# Fitting a nanobody to a PAS domain-containing protein

The surface this nanobody covers runs from one face of a helix, through a loop and onto a strand, mixing greasy side chains, charges and exposed backbone. It belongs to a PAS domain-containing protein from Gammaproteobacteria.

Target sequence: MRLEVFCEDRLGLTRELLDLLVLRGIDLRGIDIDPIGRIYLNFAELEFARFSSLMAEIRRIAGVTDVRTVPWMPSEREHLALSALLVAMPEPVLSLDTKGRVELANPASCLLFGQSQAKLRNHPVAQLIADFNVQRWLESSPQETHAE

Starting nanobody: QVQLVESGGGSVQAGGSLRLSCAASGSTFSIQNMGWFRQAPGKEREGVAALFVFLGITYYADSVKGRFTVSLDNAKNTVYLQMNSLKPEDTALYYCAAGEKFSTLWRRPSKYDYWGQGTQVTVSA

Predicted starting complex, target first:
């Protein structure tokens, strides 16, 4: 369950909100604060009566102007959009860890190297590129690969 | 994978002070909650203090509020528990814990993924 909290004054408000939740023993699993001053809360499942009572308690906090339910946290909405874009991209994209090993490969990368994402995961990108470039040595230039 | 190592335990007379350290290593960027727990012989492990890392907000058990203070040294990846005005009932094995998922249920051991081996604190009357 997710709430969007509209606030006029944020000084001390986040602390007061957390204090309420901790006092009530409510499992808050996520909190995001946007630059406009809206606070987003992600709760573990609560009974409807308990959830309604909580919304009323939050509305009574000084500086809170409104409380609404929302389907997504801002970070979740952004992640879903980026994931959909990455899958849809025709270009091969690789994400690397700090040691130069593949963390993520989009479908186009899997097609380029002829391997599933599971098989590409943790593969040293230098070796992957070296093997790819040996195959292309007698042919035209290979497709570009990305490091992030 | 995170490793936690506590230090600074020992024996002290009632009214004394100790500072516990919890040095964290490994993939520490993923940690959202840090907690201090204690367990006296024959008792269940209880939450003593917590730090919500990104918010910088701390919580304390009522029995230690005003006497214990949590602080963080980001440069050393080390969390401290300053324990003042110690009482014999504070005698316990003290544990540091770290969680990758944010949770306001800071007293619950199940909300923490990594644990230190503990450091003994003994407070004599």
């Amino acid at each position: 369950m997710r709430l969007e909290v509209f606030c006029e004054d944020r000084l001390g408000l986040t602390r007061e909100l957390l204090d309420l939740l901790v006092l009530r023993g409510i499992d808050l699993r996520g909190i995001d604060i946007d630059p406009i001053g809206r606070i987003y809360l992600n709760f573990a499942e609560l009974e409807f009566a308990r959830f309604s009572s909580l919304m009323a308690e939050i509305r009574r906090i000084a500086g809170v102007t409104d409380v609404r339910t929302v389907p997504w946290m801002p970070s979740e909405r952004e992640h879903l959009a980026l994931s959909a874009l990455l899958v849809a991209m025709p270009e091969p994209v690789l994400s690397l860890d700090t040691k130069g090993r593949v963390e993520l490969a989009n479908p186009a990368s899997c097609l380029l190297f002829g391997q599933s994402q599971a098989k590409l995961r943790n593969h040293p990108v230098a070796q992957l590129i070296a093997d790819f470039n040996v195959q292309r040595w007698l042919e035209s230039s290979p497709q570009e690969t990305h490091a992030e | 994978q995170v490793q936690l190592v506590e230090s600074g335990g020992g024996s002290v007379q009632a009214g004394g002070s100790l500072r516990l350290s919890c040095a964290a290593s490994g993939s520490t960027f993923s940690i959202q909650n840090m907690g201090w727990f204690r367990q006296a012989p024959g008792k269940e492990r209880e939450g003593v203090a917590a730090l919500f890392v990104f918010l910088g907000i701390t919580y304390y058990a009522d029995s230690v509020k005003g006497r214990f203070t949590v602080s963080l040294d980001n440069a050393k990846n080390t969390v401290y528990l300053q324990m003042n005005s110690l009482k014999p009932e504070d005698t316990a094995l003290y544990y540091c814990a770290a969680g990758e998922k944010f949770s306001t249920l800071w007293r619950r051991p199940s909300k923490y993924d990594y644990w230190g081996q503990g450091t003994q604190v003994t407070v004599s009357a």

Residues are numbered sequentially along each chain, not by an antibody scheme. Every structure and every change in binding here is computed by a model, not measured.

The target's helix presents T14, R15, L18, D19 and V22, its loop runs from G25 to L28, and its strand continues from R29 to I31. The binder meets the helix mainly with CDR2, and the loop and strand with CDR3. Each round makes substitutions in the working design, the best one so far.

## S110E

The binder's S110, in CDR3, has no steady contact with the target. What does S110E do to engagement?

Probably little, so it is not kept. E110 makes no lasting contact either, though the binder's I57 now reaches the target's L18.

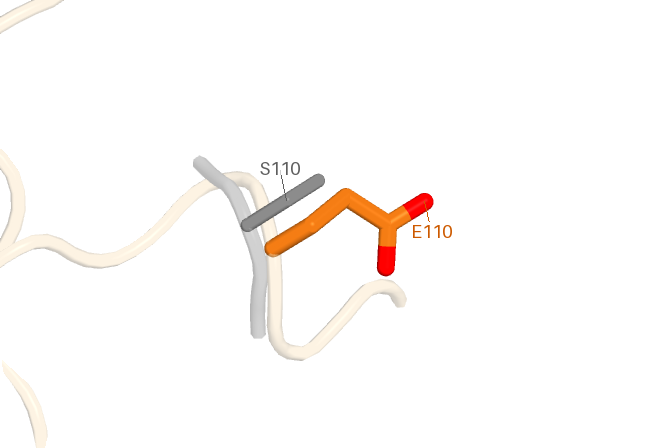
S110E, with no target residue near enough to draw; close-ups show old side chains in gray, new ones in orange and target residues in blue. Dashes in these pictures mark polar contacts in a single prediction; the text counts only contacts that most of the models share.

## F54N

The binder's F54, in CDR2, also stays clear of the target. Is F54N tolerated without loss of affinity?

Yes, predicted affinity even improves, and this becomes the working design. N54 makes no steady contact, so the interface does not directly explain the gain. In this design, the binder's F52, I57 and Y59 all touch the target's L18.

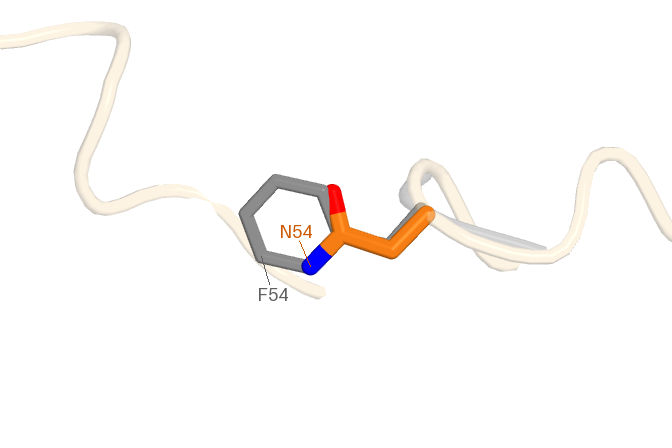
F54N, with no target residue near enough to draw.

## F102Y, S103A and K111R

In the binder's CDR3, F102 rests against the target's L28, R29 and I31. S103 hydrogen-bonds to D27, while K111 forms a salt bridge with D27 and lies near the similarly charged R29. Will F102Y, S103A and K111R strengthen engagement?

No, the model predicts much weaker engagement. R111 keeps the salt bridge, but Y102 trades R29 for G30, and A103 has no hydroxyl to offer D27. The binder's T104 also loses its backbone-to-backbone hydrogen bond with L28, suggesting that CDR3 sits less well.

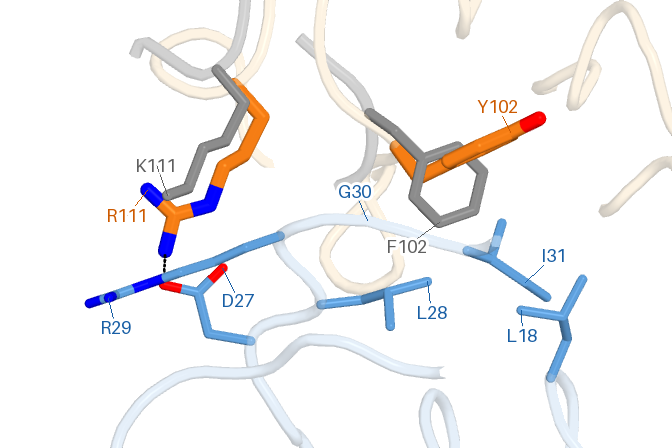
F102Y and K111R beside target residues D27 to I31.

## F52L, Y59F and S103G

The binder's F52 touches the target's L18. Y59 lies against L18, D19 and V22, hydrogen-bonding to D19's side chain and backbone, and S103 bonds to D27. What follows from F52L, Y59F and S103G?

Probably far weaker engagement, and the model cannot place the binder reliably. Removing the hydroxyls that serve these target aspartates is a plausible cause, though the smaller L52 may contribute.

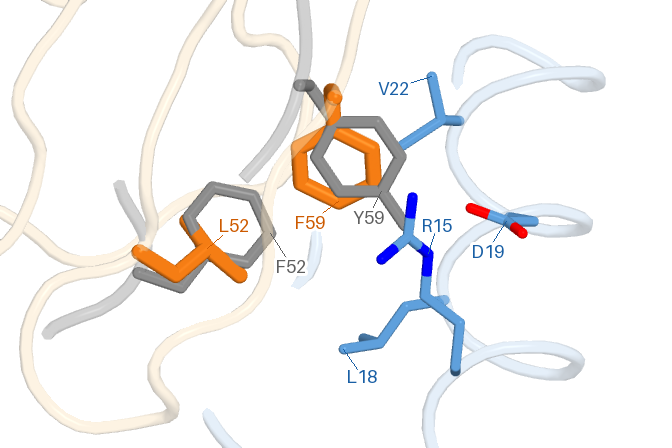
Y59F and F52L near the target's L18, D19 and V22.

## V53I, L105G and K111A

The binder's V53 has no steady contact, L105 covers the target's G25 and D27, and K111 pairs with D27. Are V53I, L105G and K111A tolerated?

No, predicted affinity falls sharply, and no dependable binding arrangement emerges. Glycine removes the side chain covering the target's loop and may loosen CDR3, but its effect cannot be separated from the others.

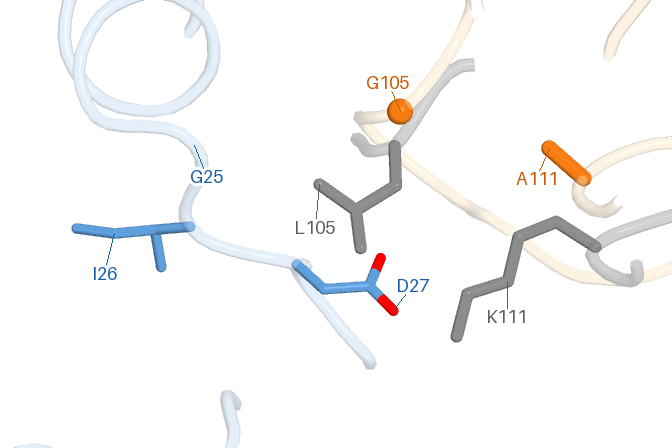
L105G and K111A beside the target's G25, I26 and D27.

## Y59L, L105I and R107I

The binder's Y59 bonds to the target's D19, L105 lies over G25 and D27, and R107 has no steady partner. Will Y59L, L105I and R107I tighten the hold?

No, the expected hold is much weaker, with the binder's position uncertain. Leucine's side chain cannot hydrogen-bond to D19, and isoleucine, branching close to the backbone, may fit poorly at 105.

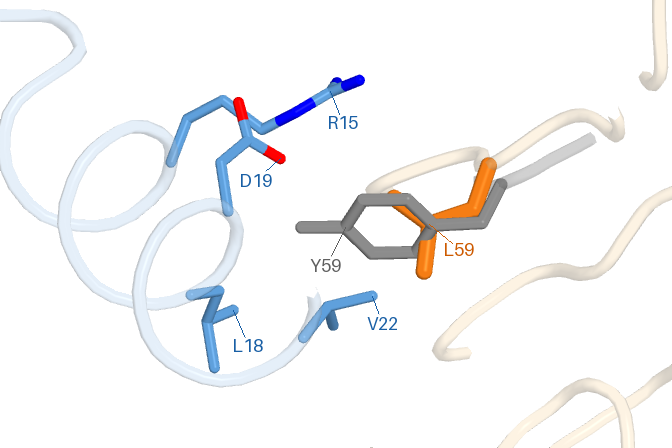
Y59L facing the target's L18, D19 and V22.

## F52M, I57T and F102L

The binder's F52 meets the target's L18, I57 meets R15 and L18, and F102 spans L28, R29 and I31. How do F52M, I57T and F102L affect engagement?

It is probably far weaker. M52 keeps L18 and the binder's L55 joins it, but T57 retains only R15 and L102 only L28. The bond from Y59 to D19's backbone disappears, as does the T104–L28 backbone pairing. The smaller side chains seem to cover too little surface.

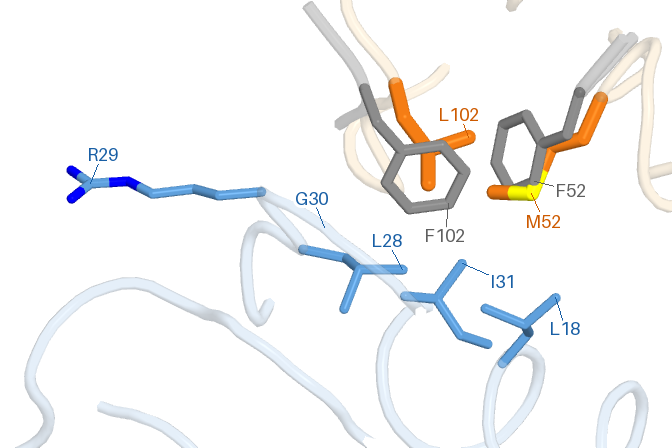
F102L and F52M with the target's L18, L28, R29 and I31.

## T58I, F102Q and L105V

The binder's T58 bonds through its backbone to the target's R15, F102 lies along L28, R29 and I31, and L105 covers G25 and D27. Does affinity survive T58I, F102Q and L105V?

No, the computed loss is large. I58 keeps the backbone bond, but V105 loses G25, and T104 loses its backbone pairing with L28. Q102 hydrogen-bonds to I31's backbone, apparently a poor exchange for the ring's broad hydrophobic contact.

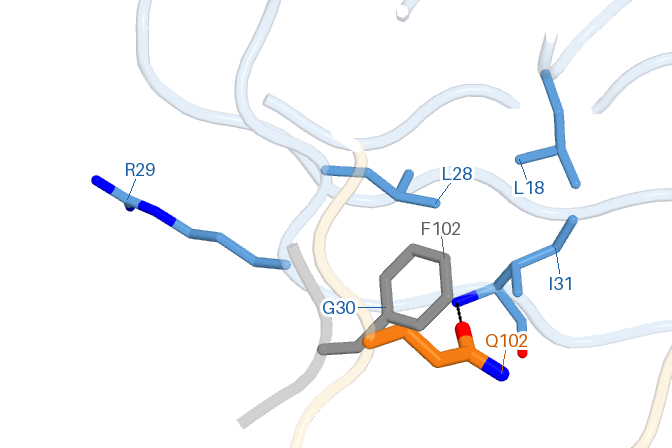
F102Q beside target residues L28 to I31.

## M34L

The binder's M34, in CDR1, makes no steady target contact. Will M34L let the binder engage more strongly?

No, about as strongly in the model, so the working design stands. L34 also stays out of the interface, as expected of a conservative swap here.

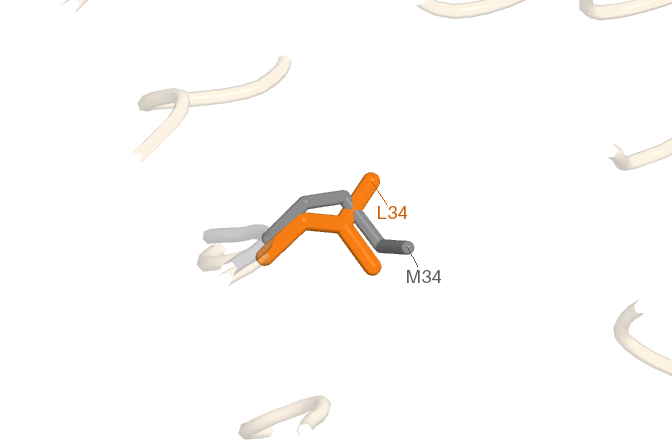
M34L, with no target residue near enough to draw.

## Y59Q, T104M and K111H

The binder's T104 nestles against the target's V22 and L28 and hydrogen-bonds to the backbone of I26 and L28. Y59 bonds to D19, and K111 to D27. What comes of Y59Q, T104M and K111H?

Probably much weaker engagement, with no trustworthy placement. Methionine is longer than threonine and lacks its hydroxyl, so it may not suit this snug site. Losing the ring at 59 could matter as much.

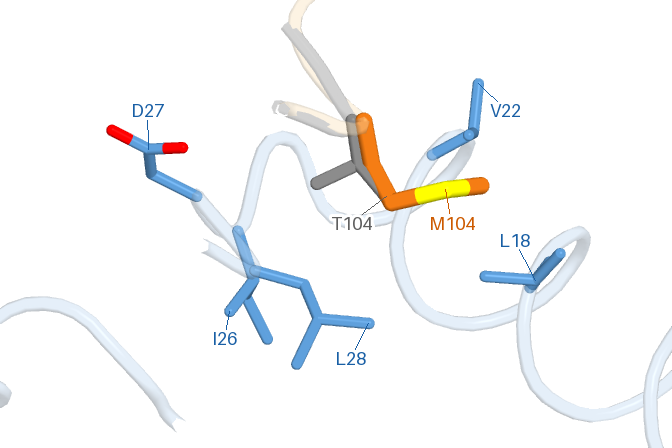
T104M overlaid on the working design's pose, near the target's V22, I26 and L28.

## Y59W, F102P and L105F

The binder's Y59 sits on the target's helix at L18, D19 and V22, F102 on L28, R29 and I31, and L105 on G25 and D27. Are Y59W, F102P and L105F tolerated?

No, predicted affinity is lower. W59 still touches L18 and V22 and bonds to D19, while F105 adds I26. The binder's F52 reaches I31, I57 reaches T14, and T104 gains a bond to D27. However, P102 only grazes the target, and the T104–L28 backbone pairing and the bond to D19's backbone are gone, which may outweigh the additions.

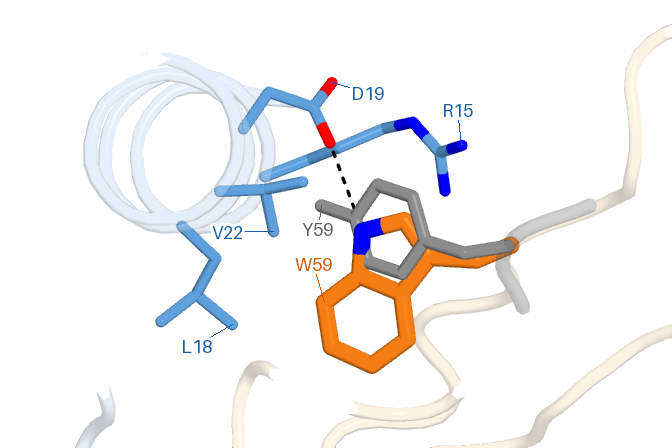
Y59W facing the target's L18, D19 and V22.

## I57A, T104S and L105F

The binder's I57 touches the target's R15 and L18, T104 fits against V22 and L28, and L105 covers G25 and D27. Will I57A, T104S and L105F strengthen binding?

No, modelled binding is far weaker, and the complex is unresolved. F105 was compatible with a defined complex in the previous round, so suspicion leans toward the hydrophobic surface trimmed from 57 and 104.

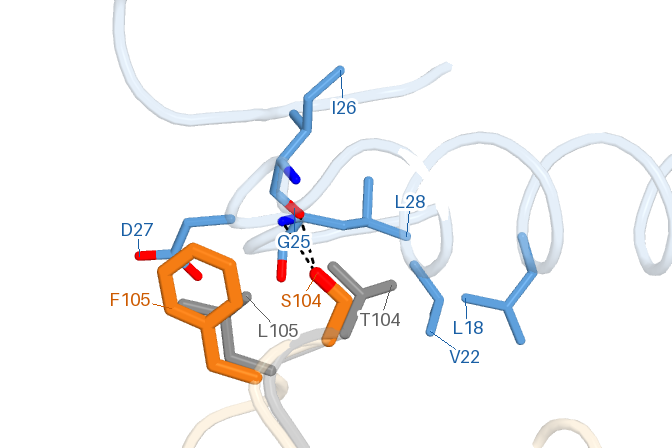
T104S and L105F near the target's V22 and G25 to L28.

## Y59F, F102T and L105I

The binder's Y59 bonds to the target's D19, F102 reaches from L28 to I31, and L105 lies on the loop. What do Y59F, F102T and L105I do to engagement?

They probably weaken it greatly, leaving the binder's placement in doubt. F59 keeps the ring but cannot bond to D19, and T102 offers little surface. Any of the substitutions could be responsible.

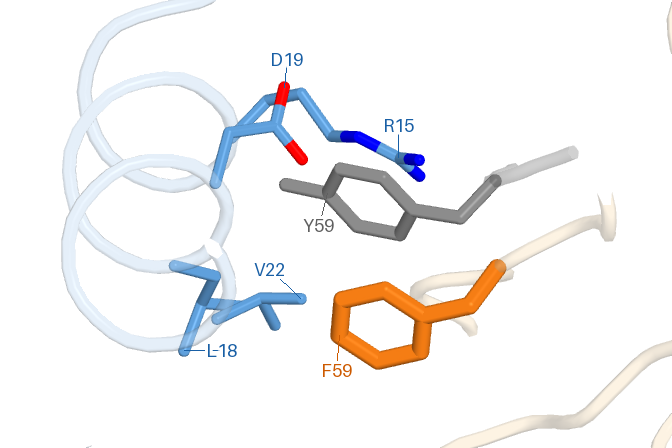
Y59F facing the target's L18, D19 and V22.

## T58S, Y59T and F102D

The binder's T58 and Y59 bond to the target's R15 and D19 respectively, and F102 covers L28, R29 and I31. Can T58S, Y59T and F102D be made without losing affinity?

No, the predicted loss is severe, and no convincing complex forms. Threonine is probably too short to replace tyrosine, and aspartate puts a charge beside greasy L28 and I31, even with R29 nearby.

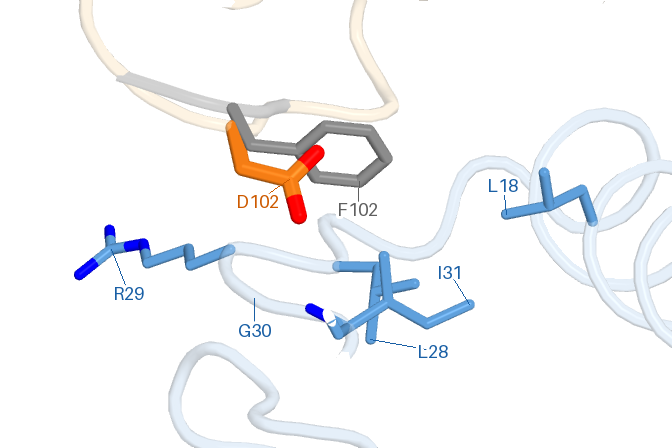
F102D overlaid on the working design's pose, beside target residues L28 to I31.

## M34L, I57Y and E100T

The binder's I57 touches the target's R15 and L18, while M34 and E100 have no steady contacts. Will M34L, I57Y and E100T give stronger engagement?

Yes, the model predicts stronger engagement, and all are carried into the working design. Y57 extends across T14, R15 and L18. The binder's F52 gains V22 and L55 gains L18, although Y59 loses its bond to D19's backbone. Broader coverage of the helix is a likely reason. L34 and T100 make no steady contact, and M34L alone changed little, but E100T may share the credit.

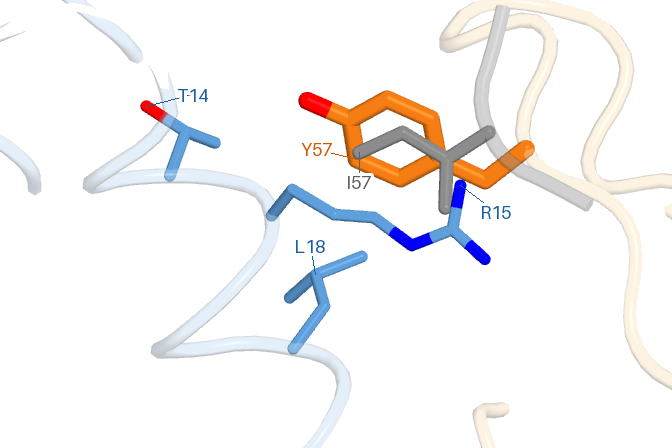
I57Y beside the target's T14, R15 and L18.

## Y57E, T104V and L105N

The binder's Y57 covers the target's T14, R15 and L18, T104 bonds to the backbone of I26 and L28, and L105 rests on G25 and D27. How does engagement respond to Y57E, T104V and L105N?

It probably drops steeply, and the model settles on no reliable arrangement. Valine has threonine's shape without its hydroxyl, while E57 and N105 put polar groups where a ring and a greasy chain lay.

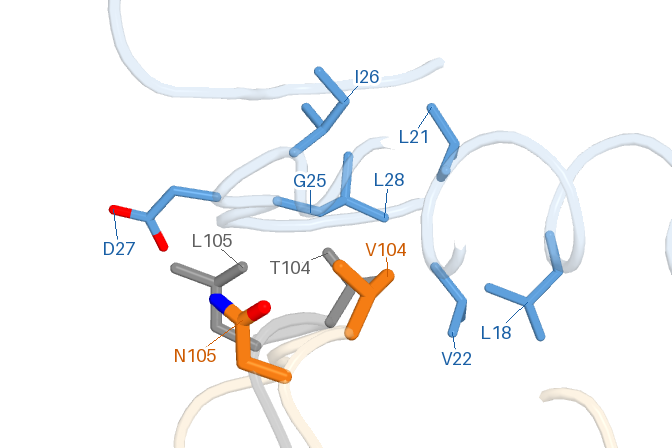
T104V and L105N near the target's V22 and G25 to L28.

## Y57Q, Y59E and F102Y

The binder's Y57 spans the target's T14, R15 and L18, Y59 touches V22 and bonds to D19, and F102 now meets L28 and R29. Are Y57Q, Y59E and F102Y tolerated?

No, computed affinity is much lower, and the docking is uncertain. The helix loses the cover of both tyrosines, and E59 may repel D19.

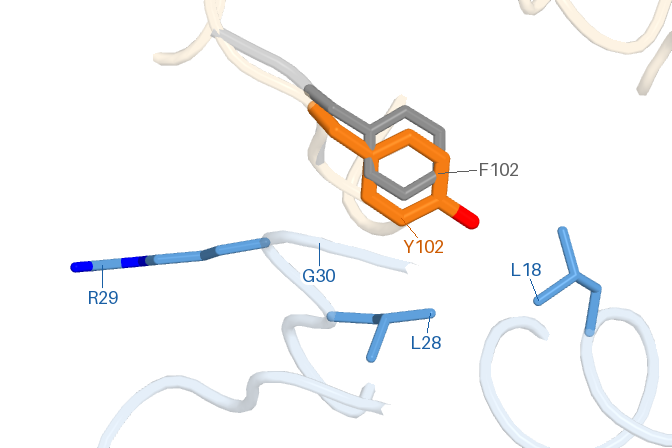
F102Y overlaid on the working design's pose, beside the target's L28, R29 and G30.

## G99A, S110E and K111N

The binder's G99 and S110 have no steady contacts, and K111 still pairs with the target's D27 while lying near R29. Will G99A, S110E and K111N let the binder engage more strongly?

Yes, more strongly in the prediction, and all are kept. A99 and E110 stay off the target, and N111 just brushes R29, so the salt bridge is dispensable here. Removing a positive charge near R29 may help, or alanine may steady CDR3. S110E alone did little earlier, and neither explanation is tested separately.

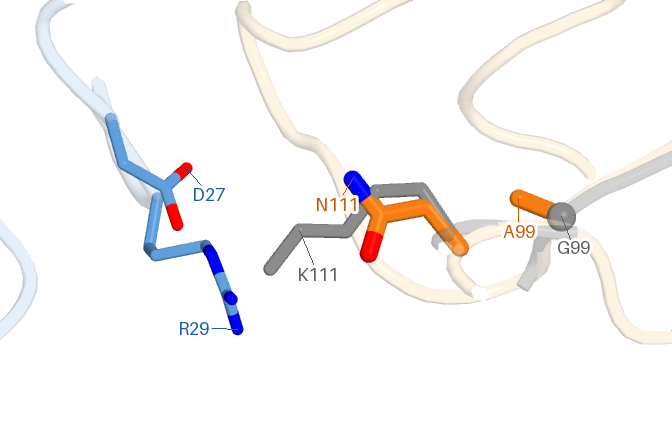
K111N and G99A with the target's D27 and R29.

## What this target wants

The best design carries M34L, F54N, I57Y, G99A, E100T, S110E and K111N. It is predicted to bind far better than the starting nanobody, with moderate confidence in the modelled interface.

Its sequence: QVQLVESGGGSVQAGGSLRLSCAASGSTFSIQNLGWFRQAPGKEREGVAALFVNLGYTYYADSVKGRFTVSLDNAKNTVYLQMNSLKPEDTALYYCAAATKFSTLWRRPENYDYWGQGTQVTVSA

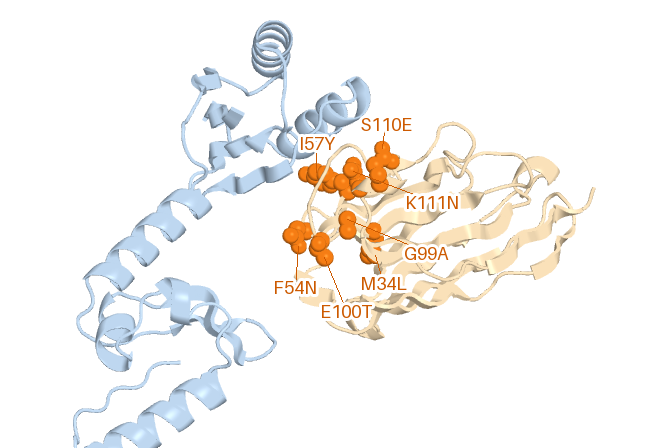
The whole final complex, with the target in pale blue, the binder in pale orange and side chains that differ from the start as orange spheres.

Against the target's helix, the predictions favor broad aromatic and hydrophobic coverage. The binder's Y57 spans T14, R15 and L18, F52 and L55 cover L18, and T58 bonds to R15 through its backbone. Position 59 appears to need a ring that can also donate a hydrogen bond to D19: tryptophan is the only replacement tried that leaves a defined complex, and even that design falls behind.

Against the target's loop and strand, they favor keeping the binder's F102 on L28 and R29, S103's hydroxyl at D27, and L105 over G25 and D27. T104 supplies a small, branched, hydroxyl-bearing side chain between V22 and L28, along with backbone pairing to L28. A neutral residue can serve at 111.

The predictions argue against shrinking these contact residues, stripping their hydroxyls, replacing their rings with charged groups or disturbing T104's backbone pairing. Because those substitutions come in groups, the evidence is firmer for the overall pattern than for any single position.